Mutating a minibinder against an invasion associated locus B family protein

The target is an invasion associated locus B family protein from Thiomicrospira microaerophila.

Target sequence: MQQAWLAPQLKKLAAISVISVFSLSSHATAQQPKIEQTHYQDWLLVCAEQQDSKQCQMMQTLSVEQGEQSQRVLQAIVTRNGEQRLLEISVPLGVDLRPGLLIQIDEGEVGSAPYLTCNANGCAAVIALDNKVWRQLRAGQKAKIGIRGLGQPENTLLQLSLKGFTAASNALIQN

Starting binder: MELVLKEMLEELKKKHPPKENKQEIAQELFSKFQEYLEEKKKNGEDVDPTLISFMKRRIISQLVEYINS

The two are predicted to dock like this:
Amino acid sequence: MQQAWLAPQLKKLAAISVISVFSLSSHATAQQPKIEQTHYQDWLLVCAEQQDSKQCQMMQTLSVEQGEQSQRVLQAIVTRNGEQRLLEISVPLGVDLRPGLLIQIDEGEVGSAPYLTCNANGCAAVIALDNKVWRQLRAGQKAKIGIRGLGQPENTLLQLSLKGFTAASNALIQN
Amino acid sequence: MELVLKEMLEELKKKHPPKENKQEIAQELFSKFQEYLEEKKKNGEDVDPTLISFMKRRIISQLVEYINS
């Protein structure tokens, strides 16, 4: 019965266990940034959080399928910068820039906004959302977006759904 | 500026296999973009606030597109 020589090796393993306890304290790491997506019917709220700051915006993207490829034809982004709200609308390249982008909420007045810039992803127009337009968006069912192809006599109308706009915008304001 | 974001994403994809956690890759891209903006501020580079606001919206849109691709 020479089991006593095994006990010293078990004590050495216990010392290794103390080192393992030290390694356990090293698994506490800094929080990685978090990107969360929440659907409110036809609107997507996206929030990116890093440390003690959070950046949110709400979005809608319309695409068409051409074979296995998807081509974006409209993207709407609503965000808040301090006390000001804006709507950015991106449309495909090739639009006539001179008339600007047209917008009509339901059967309301037709508004316009100049294009800000074009890049490889399209042309963007930015619309400041005063209280009147903001309320119209929150109460509305759809917005018509008017674009004009270069050399075309008539506008092309794209539709932006406002289903879920109020719920998404409430969450946007709280963040 | 969007070219810078595209280059950052391509570098991160080389660091991580394509079908690995897209969420974590997108989170790392967001962090690198924030560091890029802070570095410009520290270096005293005068950046148009309209351009910064536009880029902040574009980075979020790009992250969503990548995560959901």

All structures are models, and computation, not measurement, decides whether a change strengthens, weakens or maintains binding.

What do Phe30Leu, Arg58Gln, Ile60Leu and Ser61Ala do to the starting binder?

Prediction: This mutant comes out ahead and becomes the working design. Leu30, on the binder's second helix, trades target Ala48 for Pro33 and Ile35. On the third helix, Leu60 also reaches target Ile35, Ala61 exchanges a hydrogen bond for packing against target Met59 and Ile77, and Gln58 removes a positive charge near target Arg72. Nonpolar packing and reduced repulsion may both contribute.

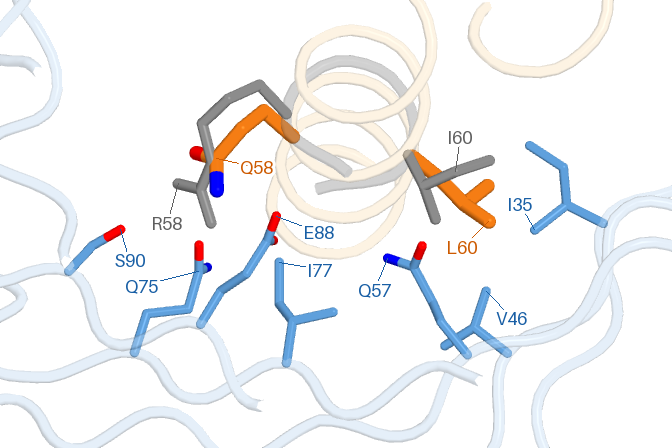
Ile60Leu and Arg58Gln, with old side chains gray, new ones orange, and target residues including Ile35 and Glu88 blue. In every panel, a dashed line is a polar contact in that particular model; some don't hold up in repeat predictions, and the text doesn't count them.

How does the working design respond to Ser31Trp, Arg57Thr, Glu65Tyr and Asn68Ser?

Prediction: These mutations are predicted to impair binding severely. The mutant cannot be placed reliably, so its contacts are unknown. Previously, binder Arg57 and Glu65 formed salt bridges with target Glu88 and Arg72, and binder Asn68 hydrogen-bonded to target Gln37. Losing those pairings is a plausible cause.

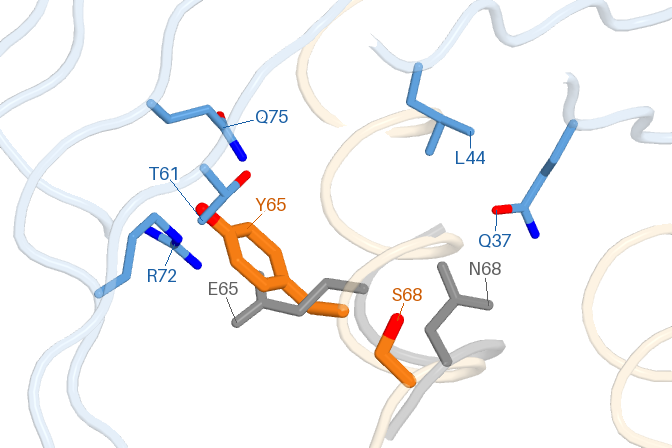
Glu65Tyr and Asn68Ser, overlaid on the earlier pose, with target Gln37 and Arg72.

What follows from Glu28Leu, Leu63His and Ile67His?

Prediction: The mutant falls far behind. Binder Leu63 and Ile67 both rested against target Ile35, but of their replacements only His63 does. Binder Gln23 and Gln27 also lose their hydrogen bonds to that residue's backbone. Polar histidines probably suit this hydrophobic spot poorly.

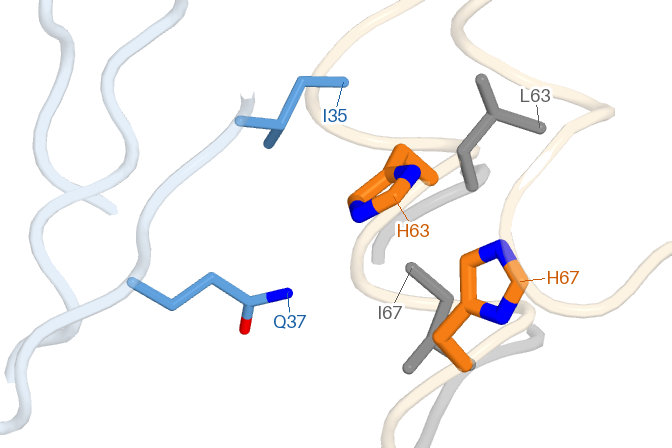
Leu63His and Ile67His with target Ile35 and Gln37.

Do Glu2Asp, Leu30Tyr, Ser31Gly and Val64Ala make a difference?

Prediction: Computed binding is about the same, and the working design stays. Binder Tyr30 keeps target Pro33 while swapping Ile35 for Ala48, and binder Ala64 keeps target Val46 but loses Met59. The binder's shorter Asp2 and Gly31 only graze the surface, suggesting that their former contacts are dispensable.

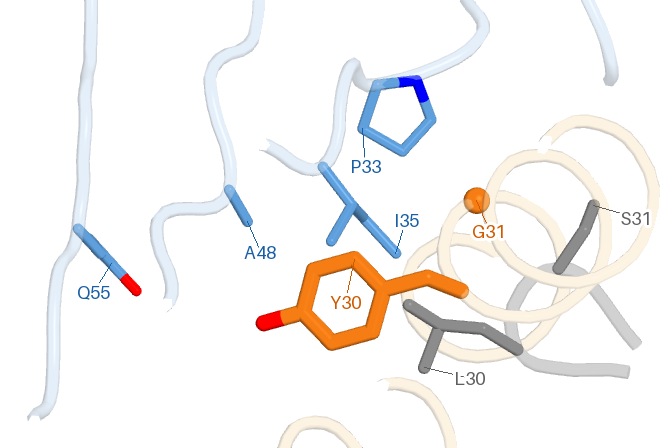
Leu30Tyr and Ser31Gly with target Pro33, Ile35 and Ala48.

What about Gln27Phe, Ser31Val and Phe54Trp?

Prediction: Together they are predicted to destabilize the complex. Binder Phe27 cannot make glutamine's hydrogen bond to the target Ile35 backbone, and Val31 loses touch with target Pro33. Binder Trp54 gains a hydrogen bond to target Glu88 but leaves Ala124, and the pose shifts. The lost bond or the added bulk could be responsible.

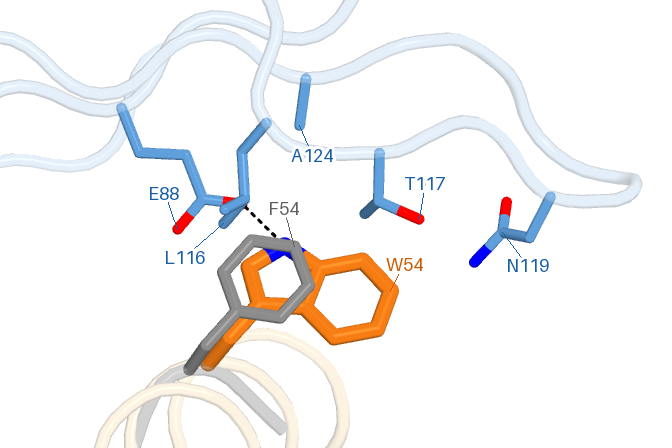
Phe54Trp with target Glu88, Leu116, Thr117 and Ala124.

How does a mutant with Gln27Glu, Glu35Asp and Val64Ala compare?

Prediction: It comes out roughly level and is not kept. Binder Glu27, shaped much like glutamine, preserves the packing along target Gln32 to Ile35 and the backbone hydrogen bond. Binder position 35 has no lasting contact either way, and Ala64 again retains target Val46 without Met59.

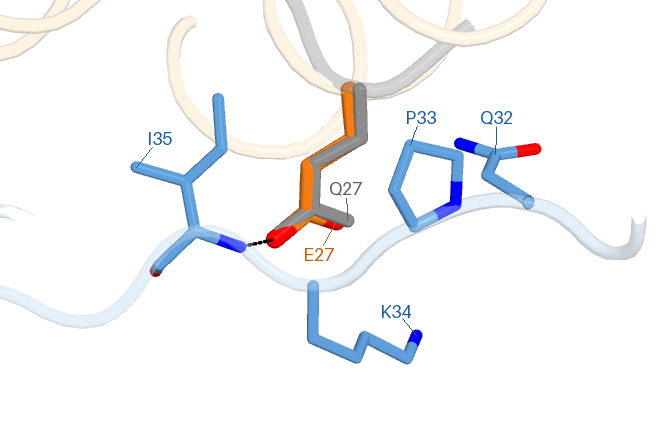
Gln27Glu with target Gln32, Pro33, Lys34 and Ile35.

What happens with Gln27Ile, Gln34Ile, Arg57His and Ala61Ser?

Prediction: The set is predicted to impair binding. The isoleucines forfeit hydrogen bonds to target Ile35 and Gln50, and the binder shifts. Its His57 offers target Glu88 a hydrogen bond in place of a salt bridge. A new bond from Ser61 to target Gln75 apparently does not compensate.

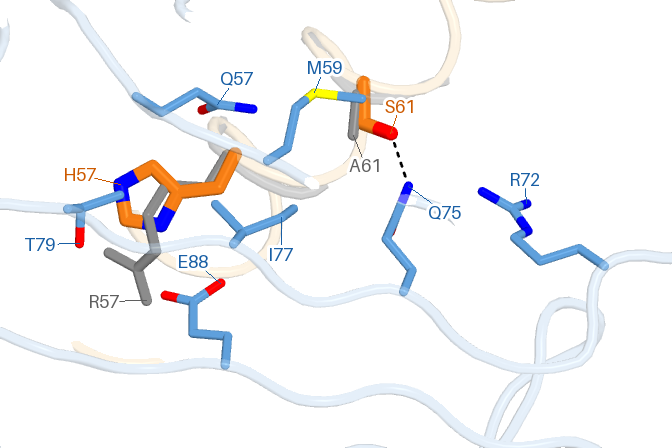
Arg57His and Ala61Ser with target Met59, Gln75 and Glu88.

Where do Glu2Asn, Ala26Phe, Ala61Val and Ile67Met leave the binder?

Prediction: It ends up far behind the working design. Its larger Phe26 and Val61 add contacts, including target Ala48 and Gln75 respectively, but the pose moves. Binder Met67 only brushes target Ile35, whose backbone loses its bonds to binder Gln23 and Gln27. The extra bulk may push the helices out of place.

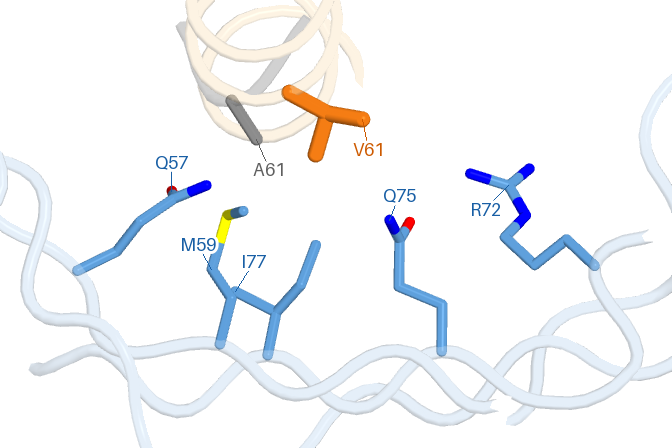
Ala61Val, with the old binder overlaid on the new pose, beside target Met59, Gln75 and Ile77.

What is the effect of Gln58Met, Val64Gln and Asn68Gln?

Prediction: They are predicted to destabilize the complex greatly, and no trustworthy arrangement emerges to explain why. Binder Val64 lay against target Val46 and Met59, a nonpolar patch that may disfavor glutamine. Lengthening Asn68 might also disrupt its hydrogen bond to target Gln37.

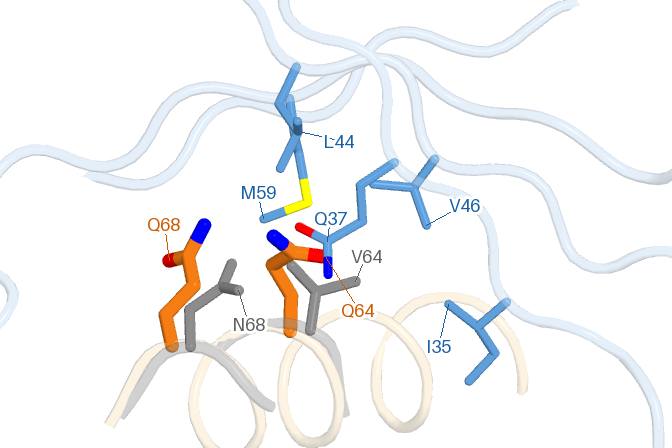
Val64Gln and Asn68Gln, overlaid on the earlier pose, with target Gln37, Val46 and Met59.

How do Ala26Ser, Leu30Met and Leu63Val fare?

Prediction: This mutant comes out behind. Binder position 26 remains marginal, while Met30 and Val63 merely skim target Ile35, where both leucines had packed. Binder Leu60 also slips off that residue, and Gln27 loses its hydrogen bond there. A looser hydrophobic cluster is the likely cost.

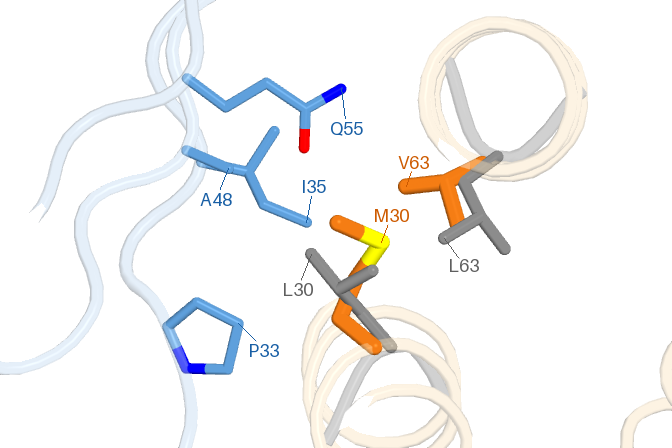
Leu30Met and Leu63Val with target Pro33, Ile35 and Ala48.

What comes of Asn21Lys, Gln27Glu and Ser31Gly?

Prediction: The combination is predicted to improve binding and becomes the working design. Binder Glu27 keeps the backbone hydrogen bond and adds a salt bridge to target Lys34. Binder Lys21 makes no lasting contact, and Gly31 eases away from target Pro33. Elsewhere, binder Lys6, Lys32 and Gln62 gain contacts with target Ala120, Phe22 and Asn121, while binder Glu2 loses its hold. The charge pair may help, but Gln27Glu and Ser31Gly each appeared earlier in mutants that came out level, so no single mutation earns the credit.

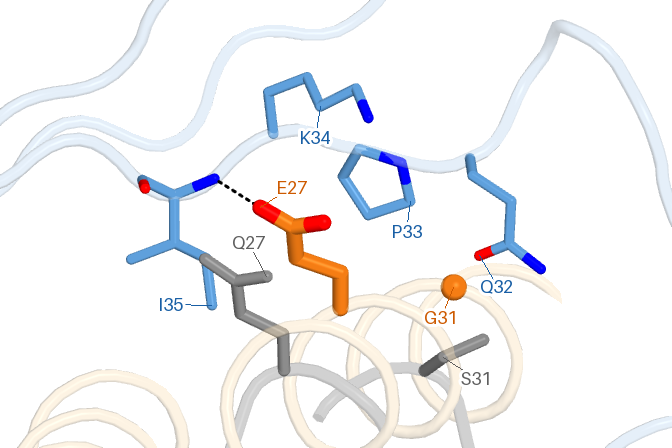
Gln27Glu and Ser31Gly with target Pro33, Lys34 and Ile35.

How is this working design affected by Glu28Phe, Leu30Val, Leu60Gln and Val64Ile?

Prediction: The mutant trails it. Binder Ile64 reaches more of the target than valine did, but Val30 and Gln60 both lose target Ile35 as the pose shifts. Shortening one leucine and making the other polar probably weakens that cluster.

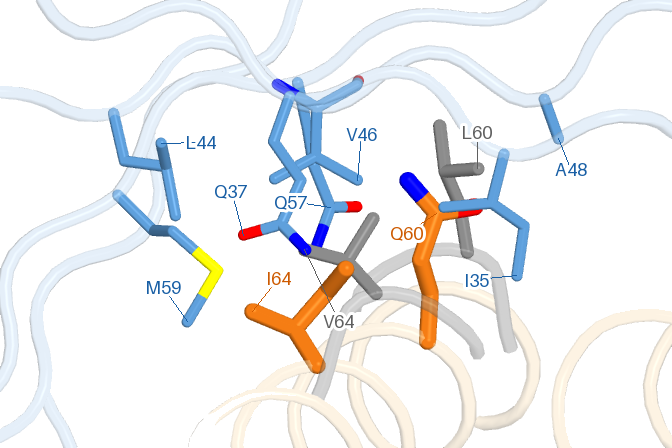
Leu60Gln and Val64Ile with target Ile35, Val46 and Met59.

Do Lys41Glu, Ser53Gly and Gln62Glu alter binding?

Prediction: Little change is expected, and the mutations are not adopted. Binder positions 41 and 53 stay out of steady contact. Binder Glu62 gains a salt bridge to target Arg72 and a hydrogen bond to Asn121, perhaps offset by losses such as the bond from binder Gln58 to target Glu88.

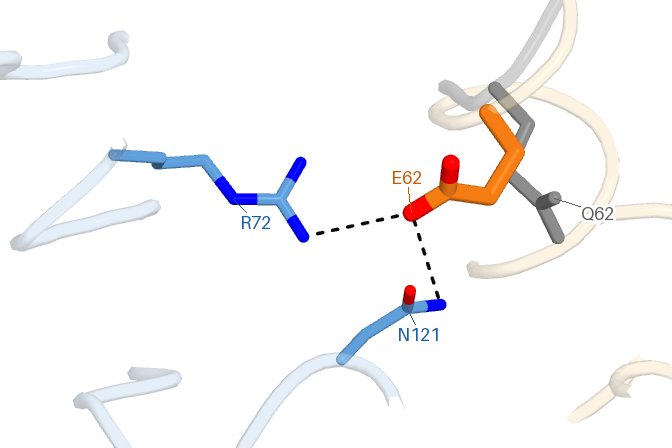
Gln62Glu with target Arg72 and Asn121.

What results from Gln23Leu, Gly31Val and Arg57Ser?

Prediction: These are predicted to impair binding sharply. Binder Leu23 cannot replace glutamine's hydrogen bond to target Ile35, and Ser57 keeps only a hydrogen bond to target Glu88. The binder shifts, its Val31 making only glancing contact, and its Glu27 parts from target Lys34. Losing both salt bridges probably contributes.

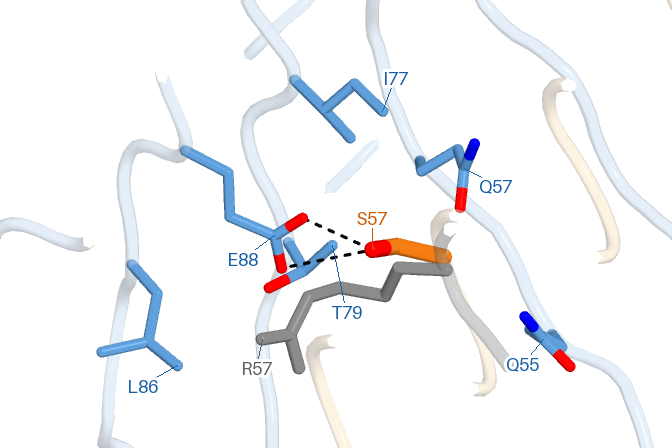
Arg57Ser with target Gln57, Ile77, Thr79 and Glu88.

What do Glu2Asp, Gln23Phe, Arg57Ser and Gln62Glu bring?

Prediction: The mutant comes out behind. Binder Asp2 and Phe23 find no steady partner, and in a shifted pose the salt bridges to target Glu88 and Lys34 again disappear. Binder Glu62 pairs with target Arg72, seemingly too little to make up the difference.

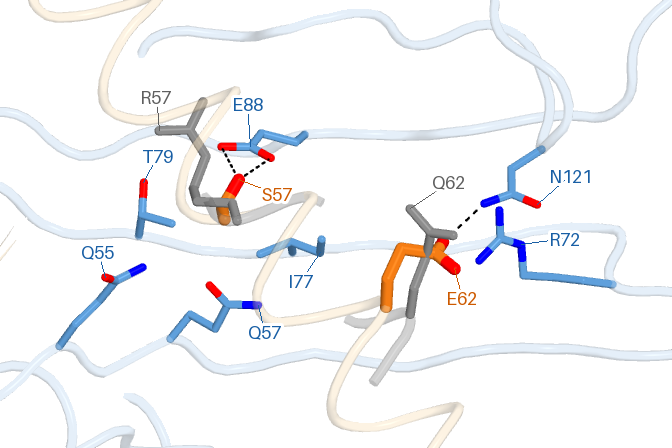
Arg57Ser and Gln62Glu with target Arg72, Glu88 and Asn121.

Which design is best overall in the prediction?

It is the working design carrying Asn21Lys, Gln27Glu, Phe30Leu, Ser31Gly, Arg58Gln, Ile60Leu and Ser61Ala. Its interface is modelled with confidence, and it is predicted to bind better than the starting design.

Final binder: MELVLKEMLEELKKKHPPKEKKQEIAEELLGKFQEYLEEKKKNGEDVDPTLISFMKRQILAQLVEYINS

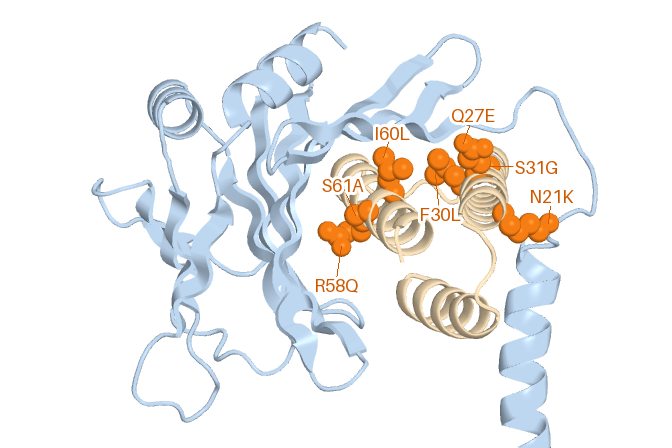
The final complex, with the target pale blue, the binder pale orange and side chains changed from the start as orange spheres.

What does this target want from a binder?

The predictions favor a hydrophobic cluster around target Ile35, built from binder leucines at 30, 60 and 63 and isoleucine at 67, although tyrosine at 30 appears tolerable. They also favor hydrogen bonds to that residue's backbone from binder Gln23 and from glutamate or glutamine at 27, with glutamate able to pair with target Lys34.

Along the binder's third helix, they favor Phe54 against target Leu116, Arg57 paired with target Glu88, neutral Gln58, Glu65 paired with target Arg72, and Asn68 bonded to target Gln37. Small nonpolar side chains suit binder positions 61 and 64, facing target Met59 and Val46.

The predictions argue against polar or shorter side chains in the cluster, nonpolar ones at binder positions 23 and 27, added bulk at 26 and 61, and replacing Arg57. Because every mutant combines several changes, these preferences remain inferences.